# Redesigning a minibinder for a GNAT family N-acetyltransferase

The target was a GNAT family N-acetyltransferase from Lactobacillaceae.

Target sequence: MEIKSSNSLESSVYKDALALRKEVFIMEQGVSLELEVAGEKGPLYFTGYLDELPVATARAFEEEPGVWHIQRVAVKKEHRGQGLASELLNGIEVSARDHKINTLTLGAQDQAQAFYKKLGYQVVGEGFMEAGIAHHRMDKSLLS

Starting minibinder, 78 residues: NRERERRRALRVAREFVRLYKEVRAAGEDGLTPAQVYEFRRARGVSYDQMRRYVQLLAEHEGDPDVRAYAAIFLAPMG

Modelled complex:
Amino acid sequence: MEIKSSNSLESSVYKDALALRKEVFIMEQGVSLELEVAGEKGPLYFTGYLDELPVATARAFEEEPGVWHIQRVAVKKEHRGQGLASELLNGIEVSARDHKINTLTLGAQDQAQAFYKKLGYQVVGEGFMEAGIAHHRMDKSLLS
Amino acid sequence: NRERERRRALRVAREFVRLYKEVRAAGEDGLTPAQVYEFRRARGVSYDQMRRYVQLLAEHEGDPDVRAYAAIFLAPMG
């Protein structure tokens, strides 16, 4: 999978990411358009391609100095179960190291914890509810 | 004291919502990550605290726009 990134809302990387997010979060999961597209300016967007087809996306923003927060992880339905999300997150980790980031963080659905633990993330802090789904913050240190 | 902490949380969340609304009224899409960080840093509030404060306000105010700024912290898959 080829992974491209951009912080520009005019880029094909962003436009492809937004189209995937609409397909996955709005059409499949019922997230409202207003909630899905809140706060689009600022993050670095990542989109993964198979033969120029956009199949996976996420975004990262600097939550505080040295810490990237990853959001909006989505894989096209027909391409799930092939390790593409893992490949995307590994690519984001490479980019984070290039940007001198020390920690990756995300809010993981509790049912996805095993997936993130295999990638070296650990549960931190207390659980919280979002859109009726239980979550925990999970962190990965890049300092070793 | 839990009641003082709750009152502070609601006050901070209302200030955050006011800033979001001002930015939207000025024609912006919403708060950028940098603007959220500066707001939090000035008040000694962590990202997780800010998420909880906005969620608390959403439960108590019924403002239809509160869900939009709470979504800055929501991540359907992360």

All structures and binding outcomes here were computed predictions, with no experiments behind them.

## Round 1: R43H and G62D

The R43H/G62D variant was predicted to bind less strongly than the starting design. Neither R43 in binder helix 2 nor G62 in a loop had a lasting target contact, nor did their replacements. The binder settled differently, with its R51 trading target F128 for a salt bridge to E130, but the contacts did not explain why.

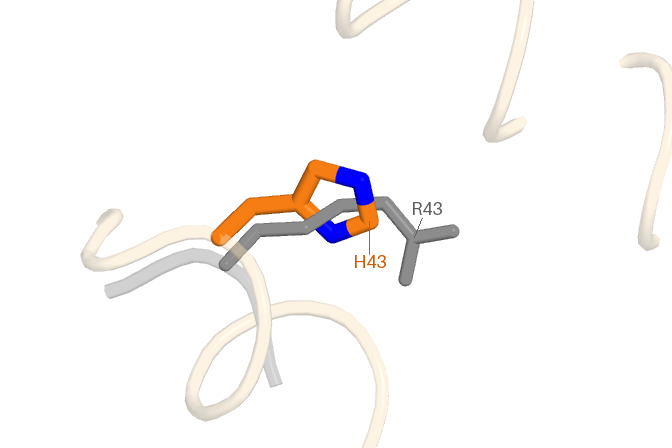
R43H, with the old side chain gray and the new one orange; target residues, blue in these close-ups, are too distant to appear here. These views use one predicted model apiece and draw its polar contacts as dashes; only those that persist from model to model count as bonds in the text.

## Round 2: R40N and A71E

Applied to the starting design, R40N with A71E was predicted to disfavor binding heavily. In helix 2, binder R40 had formed a salt bridge with target E64 and a hydrogen bond to the E63 backbone. The shorter, neutral asparagine kept neither.

In helix 4, binder A71 had rested against target L35 and hydrogen-bonded through its backbone to R72. Glutamate only grazed target E130 as the binder moved. Both changes plausibly suited this acidic surface poorly.

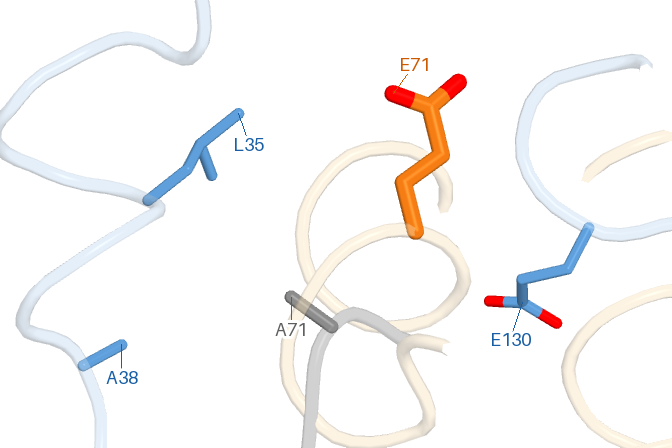
A71E beside target L35, A38 and E130.

## Round 3: D29N and R40Q

D29N with R40Q was flagged in the prediction as probably far looser than the starting design. No reliable binding arrangement emerged, so the new contacts were unknown. Binder loop residue D29 had hydrogen-bonded to the target's E40 backbone, and glutamine lacked the charge behind R40's salt bridge. Either change could have been responsible.

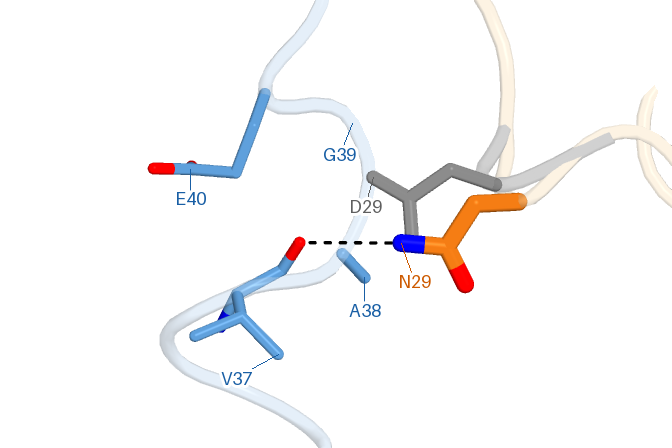
D29N near target V37, A38, G39 and E40.

## Round 4: N1S and A68R

For N1S with A68R, the predicted verdict was stabilizing for binding, and this became the best design so far. Binder position 1 made no lasting contact either way. In helix 4, A68 had only brushed target E34, L35 and A38, whereas arginine lay against E34 and formed a salt bridge with it, the likelier source of the gain.

The binder also repositioned: its D29 gained a hydrogen bond to the target's G39 backbone, while its L74 and A75 loosened from target E130, and its P76 from F25.

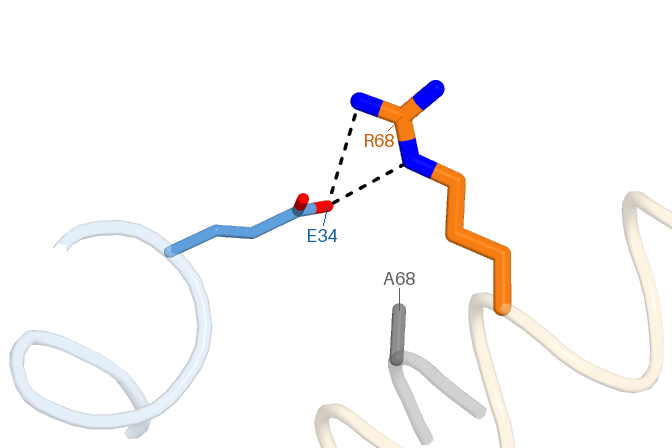
A68R and target E34, with the old binder laid onto the new pose.

## Round 5: Y37R, D48E, Q55M and A71V

The variant with Y37R, D48E, Q55M and A71V was expected to bind less strongly than the best design so far. In helix 2, binder Y37 had lain against target E64 and P65; arginine instead hydrogen-bonded to the E62 backbone. In helix 3, methionine could not replace Q55's hydrogen bond to the target's M129 backbone.

Binder E48 kept the salt bridge to target R137, and V71 sat more snugly against target L35. In the altered pose, the losses apparently outweighed this extra packing.

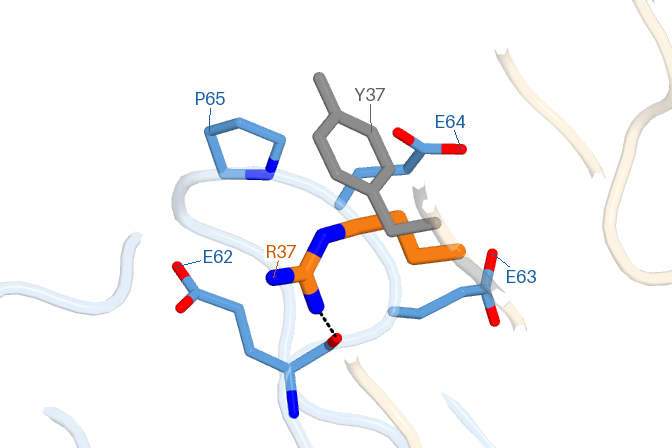
Y37R alongside target E62, E63, E64 and P65.

## Round 6: P33A and R51K

Applied to the best design so far, P33A with R51K strongly disfavored binding in the prediction. In helix 2, binder P33 had covered target G42 and F61, while alanine reached only F61. In helix 3, R51 had leaned on target F128; lysine paired with E130 instead. Arginine's flat guanidinium group suits aromatic rings, so a salt bridge alone may have been a poor exchange.

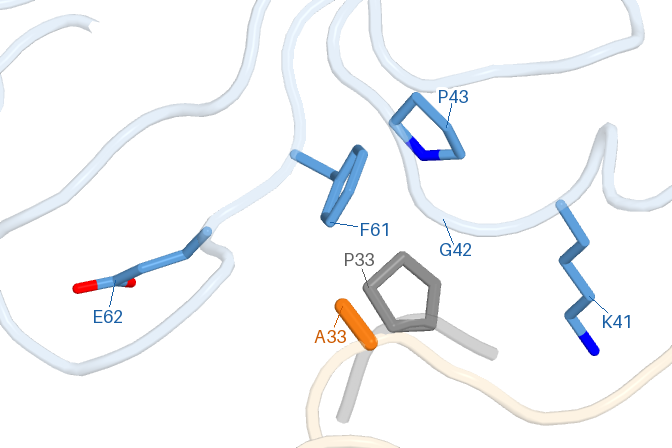
P33A near target K41, G42, P43, F61 and E62.

## Round 7: D29A and R51G

D29A with R51G was modelled as much looser than the best design so far. Alanine lost the binder's hydrogen bonds to the target's G39 and E40 backbone. Glycine left nothing to meet target F128, and it also tends to weaken helices. The binder moved and regained helix 4 contacts with target Q71 and E130, but its Q55 let go of M129.

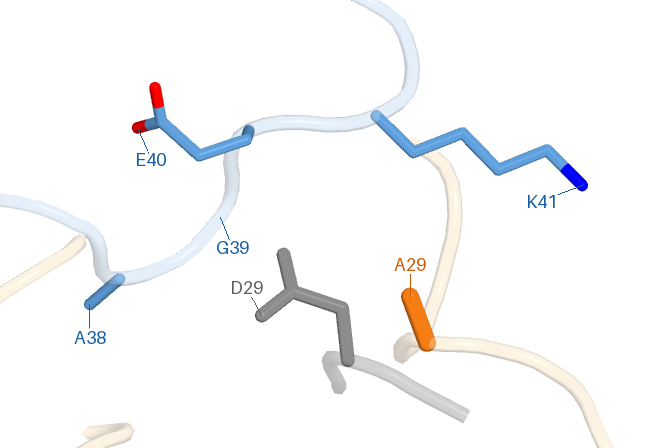
D29A beside target A38, G39, E40 and K41.

## Round 8: Y47L and L74Q

The computed verdict on Y47L with L74Q was severely destabilizing for binding. In helix 3, binder Y47 had spanned target F61, E63 and H69, but leucine fell short of H69. Binder R51 and Q55, along the same helix, lost their contacts too, suggesting that the ring helped seat it. Binder position 74 only skimmed target E130 before and after, though its change could also have mattered.

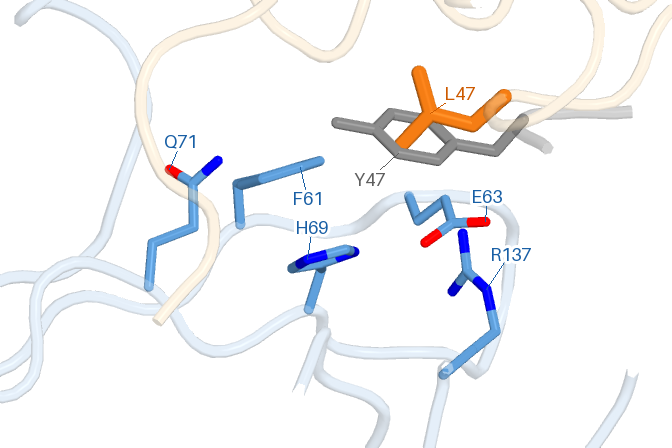
Y47L with target F61, E63, H69, Q71 and R137.

## Round 9: D29E and A75L

The D29E/A75L variant was predicted to bind less strongly than the best design so far. The longer glutamate lost the hydrogen bonds to target G39 and E40. In helix 4, binder A75 had nestled against target L35, with a backbone hydrogen bond to R72. Leucine gave up both and met target E130, perhaps because it was too bulky for alanine's spot.

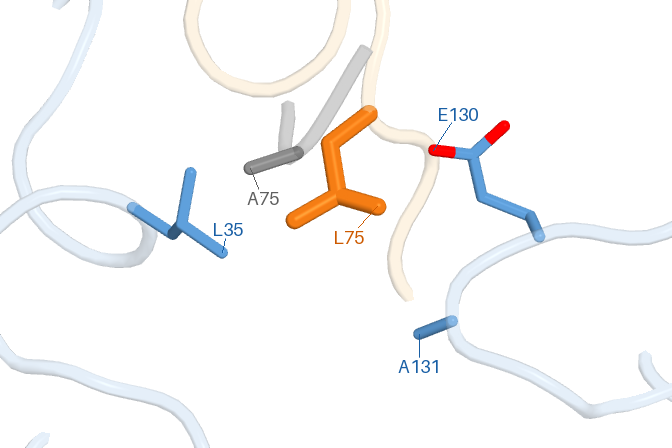
A75L near target L35, E130 and A131.

## Round 10: T32W and I72R

Together, T32W and I72R were predicted to disfavor binding. In a binder loop, tryptophan turned a faint contact with target K41 into packing against K41 and G42. In helix 4, isoleucine had rested on target E34; arginine formed a salt bridge there and reached A38. These apparently useful contacts did not explain the decline.

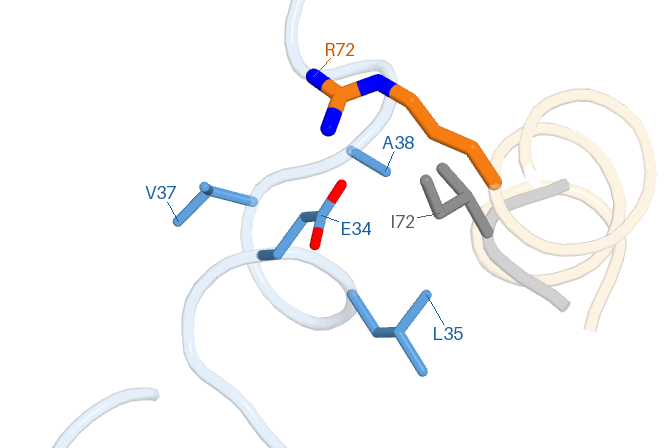
I72R beside target E34, L35, V37 and A38.

## Round 11: R40A and L74Q

The prediction flagged R40A with L74Q as probably far looser than the best design so far. The complex could not be modelled with confidence. Alanine could not supply binder R40's bonds to target E63 and E64, while L74 had made only marginal contact with target E130. That pointed toward R40A, although L74Q had also accompanied the large drop in round 8.

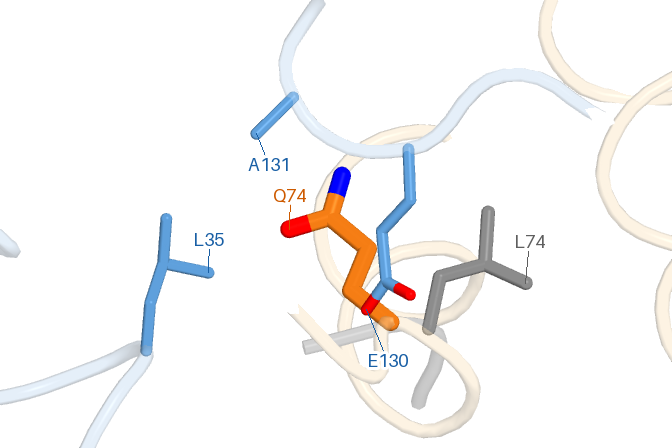
L74Q near target L35, E130 and A131, with the variant laid onto the earlier design's pose.

## Round 12: R40A and R51Y

For R40A with R51Y, the predicted verdict was strongly destabilizing. Again there was no trustworthy pose, so whether tyrosine could take over the contact with target F128 remained unknown. The pair removed two positive charges facing an acidic target, including binder R40's link to E64.

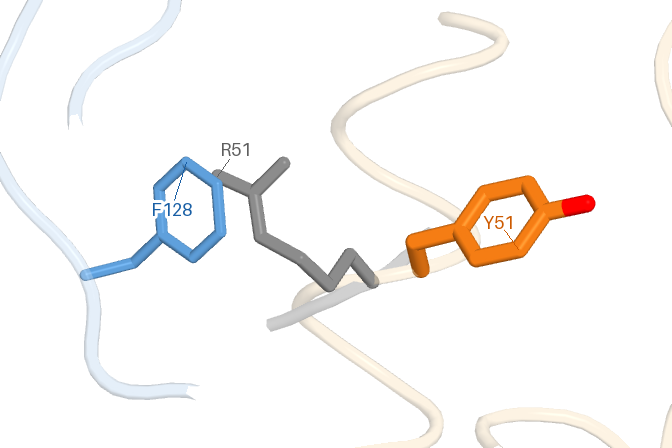
R51Y and target F128, with the variant laid onto the earlier design's pose.

## Round 13: P76A and G78S

The P76A/G78S variant was predicted to bind more strongly, and it became the best design so far. At the end of binder helix 4, alanine kept proline's backbone hydrogen bond to target Q71 and added packing against A38. The terminal glycine had made only glancing contacts, whereas serine hydrogen-bonded to target E130 and, through its backbone, to Q71 and R72.

Binder M77 also bonded to target Q71, and binder D29 to the K41 backbone. A better anchored tail plausibly helped, though the two changes were never separated.

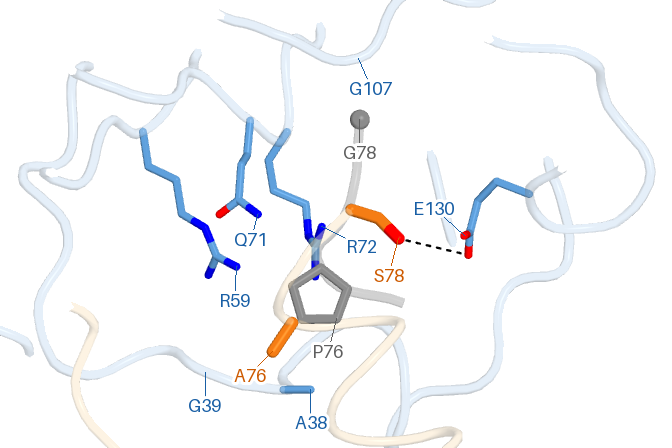
P76A and G78S among target A38, G39, R59, Q71, R72, G107 and E130.

## Round 14: R40L and A71E

Applied to the best design so far, R40L with A71E disfavored binding in the model. Leucine lost binder R40's hydrogen bond to the target's E63 backbone, which a nonpolar side chain cannot make. Binder position 71 stayed at the fringe of target L35, and binder D29 lost its bond to G39.

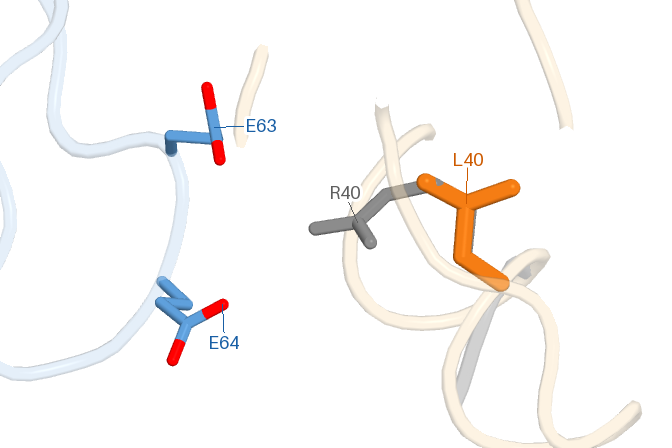
R40L beside target E63 and E64.

## Round 15: D29W and D48S

D29W with D48S was about indistinguishable in predicted binding from the best design so far, and was not carried forward. Tryptophan replaced the binder's hydrogen bonds to target G39, E40 and K41 with packing against L9, E40 and K41. Serine gave up the salt bridge to target R137. Either neither aspartate was essential, or the new packing offset the losses.

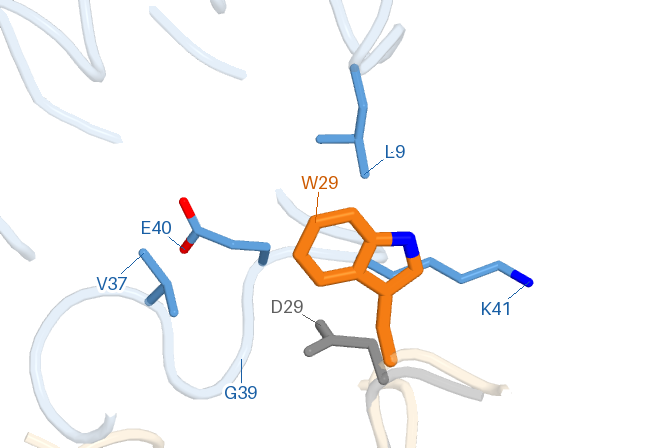
D29W with target L9, V37, G39, E40 and K41.

## Round 16: Y20V, Y47F, D48R and F73M

The predicted verdict on Y20V, Y47F, D48R and F73M was stabilizing for binding, and all four were kept. Binder positions 20 (helix 1) and 73 (helix 4) had no lasting target contacts before or after. F47 still spanned target F61, E63 and H69, so the tyrosine hydroxyl seemed dispensable.

Binder R48 lay against target R137, replacing a salt bridge with like charges at close range. Meanwhile, binder R51 gained a salt bridge to target E130. Extra positive charge may have suited the acidic surface overall, but no single change could be credited.

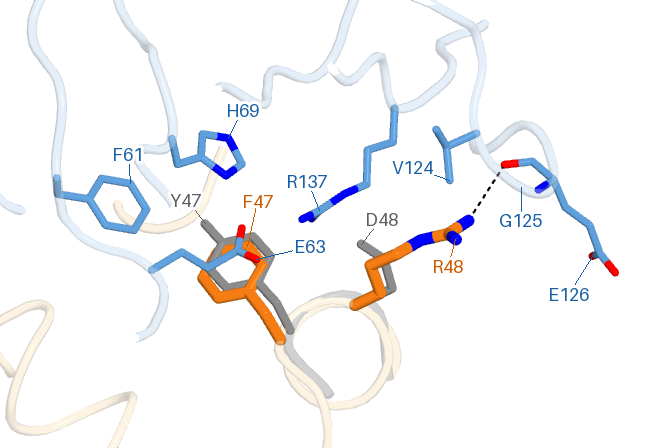
Y47F and D48R with target F61, E63, H69, V124, G125, E126 and R137.

## The best design and what this target wants

The round 16 design was best overall, carrying N1S, Y20V, Y47F, D48R, A68R, F73M, P76A and G78S. Its modelled interface was confident, and its predicted binding far better than the start's.

Final sequence: SRERERRRALRVAREFVRLVKEVRAAGEDGLTPAQVYEFRRARGVSFRQMRRYVQLLAEHEGDPDVRRYAAIMLAAMS

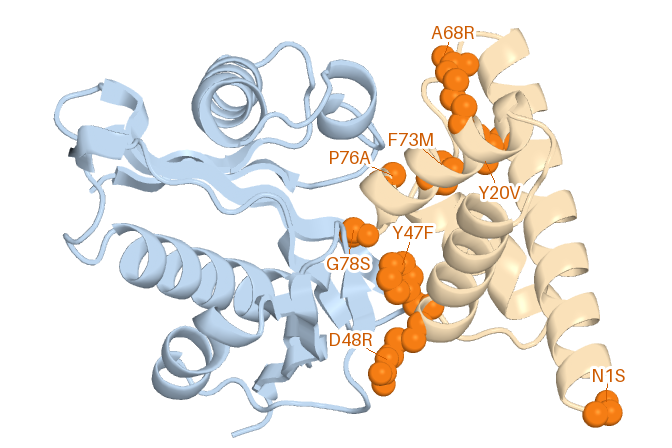
The final complex, with the target pale blue, the binder pale orange and side chains that differ from the start as orange spheres.

Since changes always came in groups, the position-by-position lessons were inferences. The predictions favored binder arginines facing the target's glutamates: R40 at E63 and E64, R68 at E34, and R51 at E130 and the F128 ring. They also favored an aromatic ring at binder position 47 over target F61, E63 and H69, supported by binder P33 on F61, Y37 on E64 and P65, and Q55 bonding to the M129 backbone.

At the binder's tail, the predictions favored small residues: A75 against target L35, A76 against A38, and S78 bonding to E130. Binder positions 29 and 48 looked more tolerant.

They argued against replacing binder R40 or R51, losing the ring at 47, or placing glutamate at 71, glutamine at 74 or leucine at 75. Added bulk and charge at 32 and 72 also lowered predicted binding, despite making new contacts.